Biochemist: What surface does this minibinder cover? Its target is a halobacterial output domain-containing protein from Halorubellaceae.

The target sequence is: MTLSSLPDRPLTGGEVQALNDQENELSVAPANYVPEQDRVYAVYFVRSDRGHAVVFDADAAAWTVLEAVDDSVDGAFGVLQDAVSEWAETAEFDDEFVEGETTVDFDDPDAVVEDLDAR

The 94-residue starting binder is: RRRRFFDNFRFDDGIFEYLQEAAARGNAAAFAARLSPEELFLIVSFGRARLLQASHEAERRGASEEERERLRRLGRFLVALNFELREKQARARQ

Structural biologist: It covers a largely hydrophobic patch around target Pro30, Tyr33, Val46 and Phe77, mainly with its third helix. At the edges, binder arginines pair with target Asp21, Asp71 and Asp82. All the structures and binding changes here are computed predictions, not experimental observations.

Biochemist: What happens with leucine in place of binder Arg10 and phenylalanine in place of Gln89?

Structural biologist: Arg10, in a loop, touches target Gly78 and Gln81 and forms a salt bridge with Asp82. Gln89, in helix 4, hydrogen-bonds to target Gln17. The mutant is predicted to diminish binding greatly and cannot be placed reliably. Neither hydrophobic replacement can make those polar bonds, which may explain it.

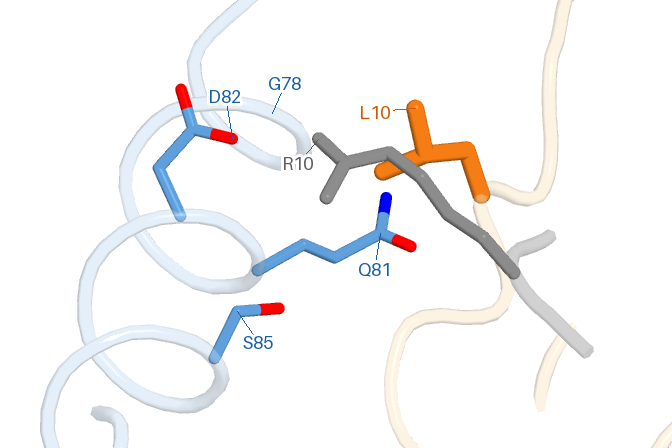
Leucine in place of Arg10 near target Gln81 and Asp82, with the old side chain gray, the new one orange and target residues blue. The close-ups each come from a single predicted structure, whose polar contacts are dashed; some don't hold up in repeat predictions, and the text doesn't count them.

Biochemist: And threonine in place of Phe11, with asparagine in place of Phe41?

Structural biologist: Loop residue Phe11 rests against target Phe77, and its backbone bonds to Gln81. Phe41, in helix 3, nestles among target Gly13, Val16, Gln17, Pro30 and Tyr33. Computed binding goes down sharply, leaving no dependable pose. Removing two rings probably sacrifices much buried surface.

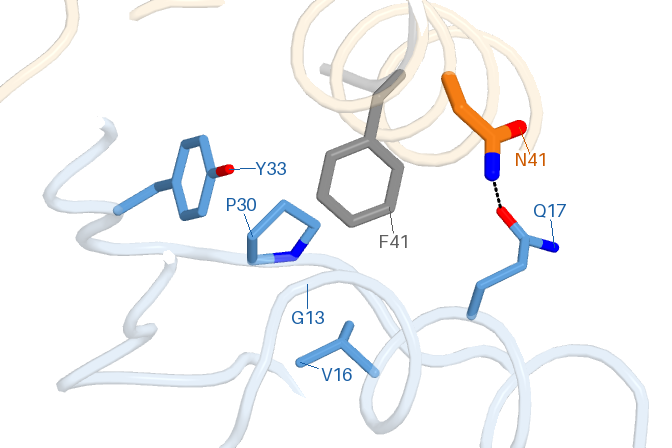
Asparagine in place of Phe41, beside target Val16, Pro30 and Tyr33.

Biochemist: What about tryptophan in place of Phe11 and threonine in place of Ser45?

Structural biologist: Phe11 meets target Phe77 and Gln81, while Ser45, in helix 3, lies against Ala29 and Pro30. The predicted loss is large. Trp11 keeps the backbone bond but leaves Phe77, Thr45 keeps both neighbours, and binder Ala49 gains a backbone bond to target Ser27. Extra bulk may fit poorly, though the contacts hardly explain such a drop.

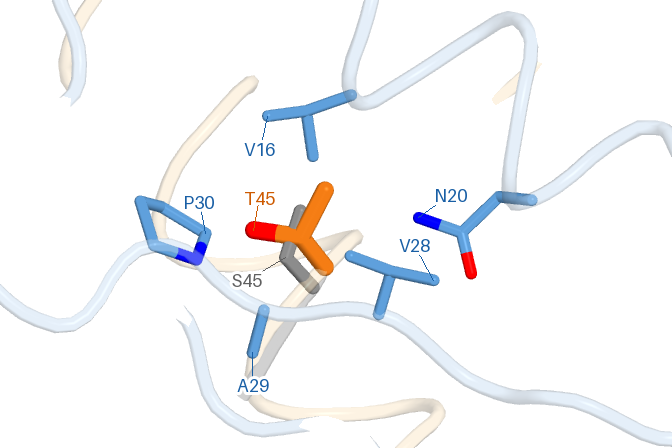
Threonine in place of Ser45, beside target Ala29 and Pro30.

Biochemist: Suppose we have isoleucine in place of Arg1 and valine in place of Phe41?

Structural biologist: Terminal Arg1 only grazes target Glu92, Phe93 and Asp95, whereas Phe41 fills the site between Val16 and Tyr33. This is predicted to destabilize the complex severely, and no clear arrangement emerges. Valine is hydrophobic but perhaps too short to replace the ring.

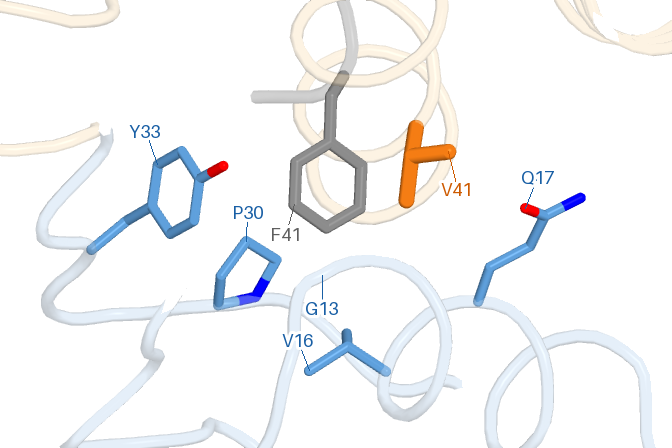
Valine in place of Phe41, with target Val16, Gln17 and Tyr33.

Biochemist: How about valine in place of Phe6 and phenylalanine in place of Leu52?

Structural biologist: Loop residue Phe6 touches target Asn32, and Leu52, in helix 3, touches Val46 and Arg47. Computed binding is essentially unchanged, so the starting design stays. Val6 has no lasting partner, while Phe52 adds target Glu25 and Ser27, and hydrogen bonds appear elsewhere. Gains and losses may cancel.

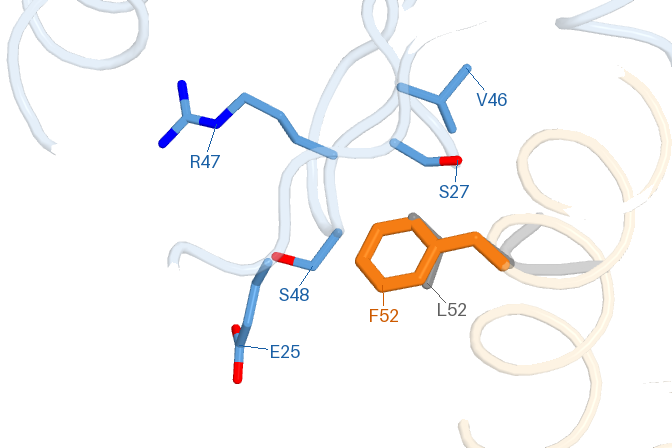
Phenylalanine in place of Leu52, among target Glu25, Ser27, Val46 and Arg47.

Biochemist: And valine in place of Arg3, with leucine in place of Phe41?

Structural biologist: Arg3, in the opening loop, makes no persistent contact; Phe41 occupies its site by target Pro30. There is a large predicted loss. Leu41 retains target Gln17 and Tyr33 but misses Gly13, Val16 and Pro30. That suggests the site needs the ring's breadth, although each mutant at this position carries a second substitution.

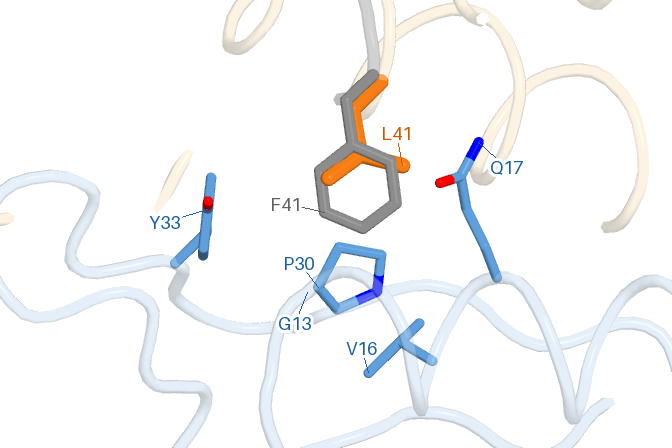
Leucine in place of Phe41, with target Gly13, Val16, Gln17, Pro30 and Tyr33.

Biochemist: What of arginine in place of Leu52 and aspartate in place of Asn82?

Structural biologist: Leu52 leans on target Val46 and Arg47, while Asn82, in helix 4, has no regular partner. The pair is predicted to boost binding, and both carry forward in the best design so far. Arg52 keeps leucine's contacts and hydrogen-bonds to target Ser27 and the Glu25 backbone; Asp82 stays unengaged. Arginine's long stem and polar tip probably suit this edge, offering bonds that leucine and phenylalanine cannot, though its effect is not isolated.

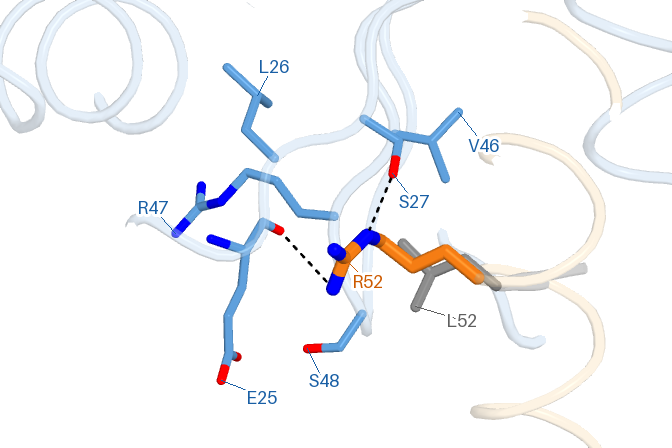
Arginine in place of Leu52, among target Glu25, Ser27, Val46 and Arg47.

Biochemist: On that background, what about aspartate in place of Phe11 and glutamine in place of Ala49?

Structural biologist: Both original residues touch target Phe77, and Ala49, in helix 3, also meets Val46. Computed binding goes down steeply, with no trustworthy placement. A charge near this acidic target's hydrophobic patch could be costly, as could crowding where alanine fits.

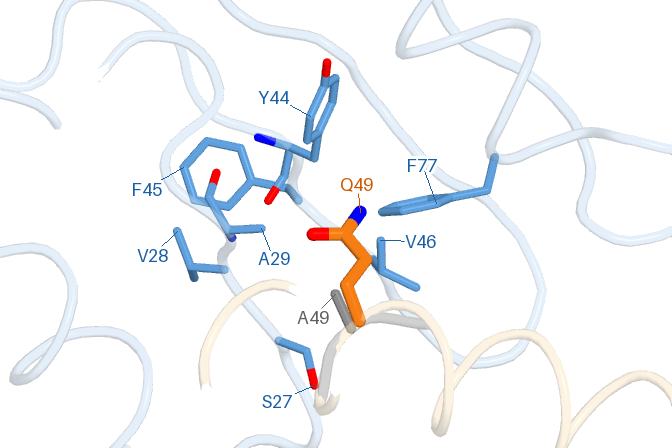
Glutamine in place of Ala49, overlaid on the earlier pose near target Val46 and Phe77.

Biochemist: And glycine in place of Phe5, with tyrosine in place of Phe11?

Structural biologist: Loop residue Phe5 lies against target Asn32, Val34, Tyr41 and Phe93, and Phe11 against Phe77. The mutant is predicted to destabilize the complex greatly. Gly5 merely brushes target Ala91 and Phe93. Tyr11 adds target Tyr44 and a bond to the Pro30 backbone, while binder Phe46 loses both those partners and Ala29. Lost loop packing and competition between binder rings may both contribute.

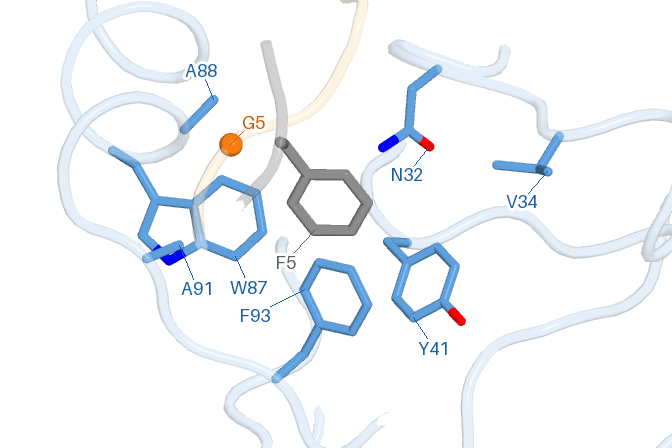
Glycine in place of Phe5, near target Asn32, Val34, Tyr41 and Phe93.

Biochemist: What does methionine in place of Phe46 do, alongside phenylalanine in place of Arg86?

Structural biologist: Phe46, in helix 3, covers target Ala29, Pro30, Tyr44 and Phe77. Arg86, in helix 4, touches target Gln17 and pairs with Asp21. The result is a predicted loss. Met46 trades Pro30 for Gln81, and Phe86 makes no lasting contact, so the missing salt bridge is one plausible cause.

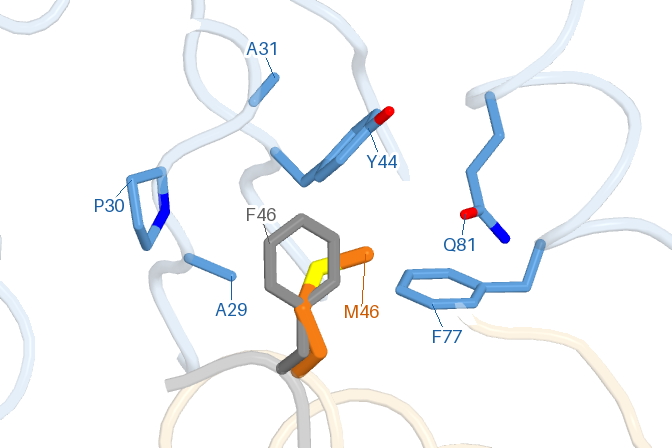
Methionine in place of Phe46, with target Pro30, Tyr44, Phe77 and Gln81.

Biochemist: And leucine in place of Ala22, with glutamine in place of Phe46?

Structural biologist: Ala22, in helix 1, has no steady partner, and Phe46 sits on the patch around target Pro30. This mutant is predicted to stabilize the complex and becomes the best design so far. Leu22 remains unengaged. Gln46 keeps target Ala29 and Tyr44 and hydrogen-bonds to the Pro30 backbone, although both it and binder Phe11 lose Phe77. Satisfying a backbone carbonyl within the interface may help, but Leu22 could contribute too.

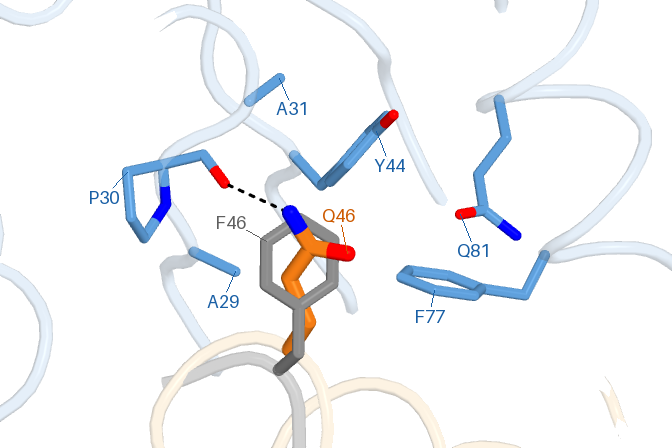
Glutamine in place of Phe46, with target Ala29, Pro30 and Tyr44.

Biochemist: From there, what about phenylalanine in place of Glu38 and proline in place of Gln53?

Structural biologist: Both sit in helix 3, Glu38 against target Tyr33 and Pro35, Gln53 against Phe77. The pair is predicted to diminish binding drastically, and the binder's position becomes uncertain. Proline lacks the backbone hydrogen a helix needs, so it may distort the main binding helix.

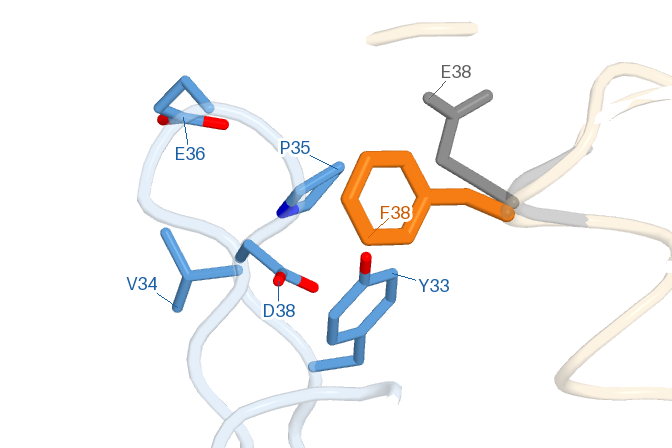
Phenylalanine in place of Glu38, overlaid on the earlier pose beside target Tyr33 and Pro35.

Biochemist: How about glutamine in place of Phe11 and leucine in place of Arg86?

Structural biologist: Phe11 now offers just its backbone bond to target Gln81, while Arg86 still meets Gln17 and Asp21. A large predicted loss follows, and the binder sits differently. Gln11 disengages, and Leu86 lies along target Pro30 through Tyr33. The original residues may help set the binder's orientation.

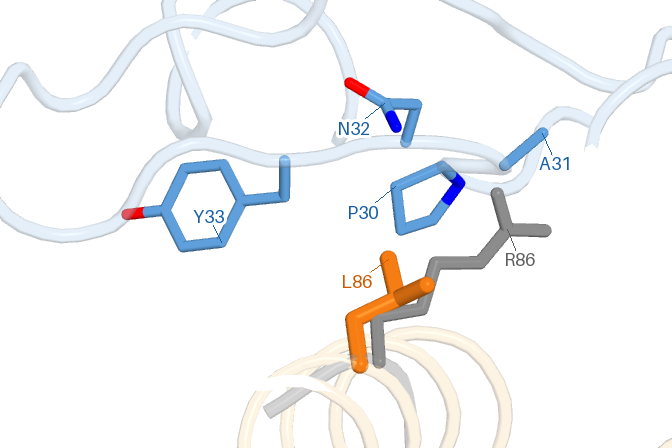
Leucine in place of Arg86 near target Pro30 through Tyr33, with the old binder overlaid on the new pose.

Biochemist: And histidine in place of Arg50, with glutamate in place of Gln89?

Structural biologist: Arg50, in helix 3, rests on target Phe77, and Gln89 bonds to Gln17. Computed binding goes down a long way. Both replacements keep those contacts, though binder Glu38 loses target Pro35 and binder Phe41 loses target Tyr33. The local contacts explain little; making the binder more negative may disfavor this acidic partner.

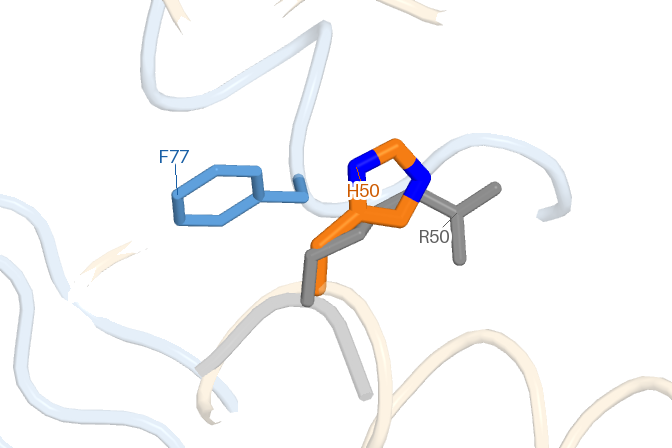
Histidine in place of Arg50, beside target Phe77.

Biochemist: What about glutamine in place of both Arg10 and Ser45?

Structural biologist: Arg10 touches target Gln81 and pairs with Asp82; Ser45 sits close against Ala29 and Pro30. The predicted loss is severe, with no reliable pose to inspect. Glutamine cannot form the salt bridge and, like threonine, may be too large at position 45.

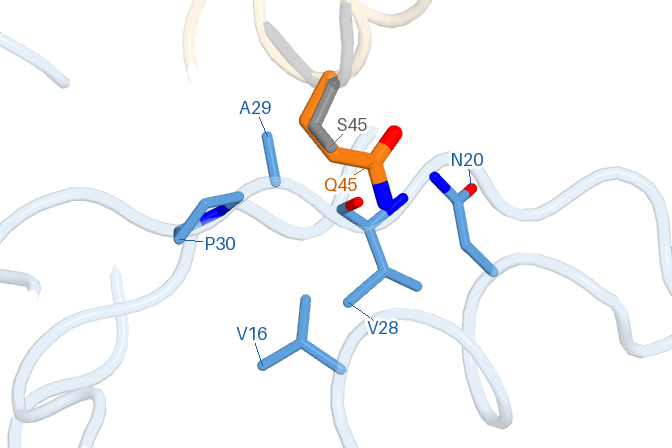
Glutamine in place of Ser45, overlaid on the earlier pose near target Ala29 and Pro30.

Biochemist: And proline in place of Asp7, with arginine in place of Asn27?

Structural biologist: Both are loop residues without consistent target contacts. Computed binding goes up, making this the best design so far. The pose shifts: Pro7 touches target Phe97 and forms a backbone-to-backbone bond with Tyr33, while Arg27 meets Val113 and Leu116 and forms a salt bridge with Asp117. Binder Ile15 also reaches target Phe106, as binder Arg1 and Arg2 lose contacts. A stiffer loop and a more positive charge could both help.

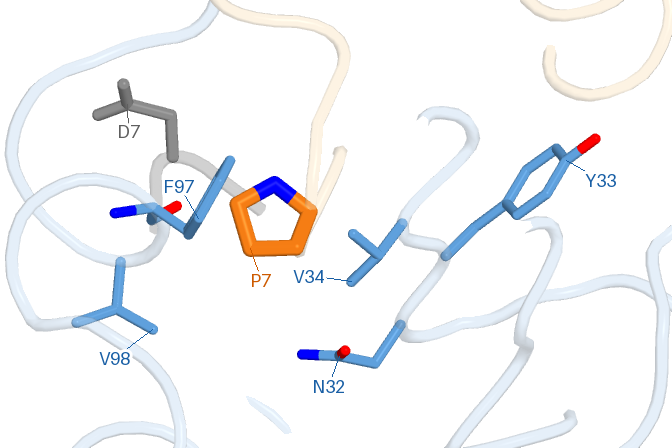
Proline in place of Asp7 near target Tyr33 and Phe97, with the old binder overlaid on the new pose.

Biochemist: Which design comes out best overall?

Structural biologist: That one, with a large predicted gain over the start. It carries Pro7, Leu22, Arg27, Gln46, Arg52 and Asp82, and its interface is modelled with confidence.

Its sequence is: RRRRFFPNFRFDDGIFEYLQELAARGRAAAFAARLSPEELFLIVSQGRARLRQASHEAERRGASEEERERLRRLGRFLVALDFELREKQARARQ

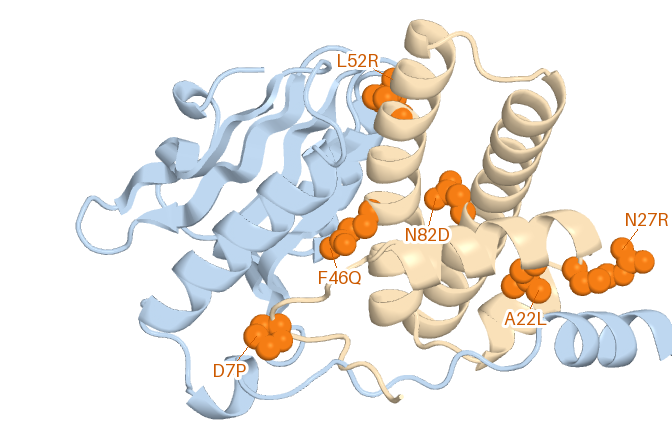
The whole final complex, with the target pale blue, the binder pale orange and side chains that differ from the start as orange spheres.

Biochemist: So what does this target want from a binder?

Structural biologist: The substitutions come in pairs, so individual preferences are inferences. Along binder helix 3, the predictions favor phenylalanine at 41, small residues at 45 and 49, glutamine at 46 to bond with the target's Pro30 backbone, and arginine at 52 to reach its Glu25 and Ser27. In the loops they favor proline at 7 and keeping phenylalanine at 11. Arginines at 10, 27 and 86 suit target Asp82, Asp117 and Asp21, and in the final pose hydrophobic Ile15, Tyr18 and Leu22 cover the target around Phe106 and Pro109. The predictions argue against shrinking Phe5 or Phe41, crowding the small positions, putting proline in helix 3, or giving up positive charge at the interface.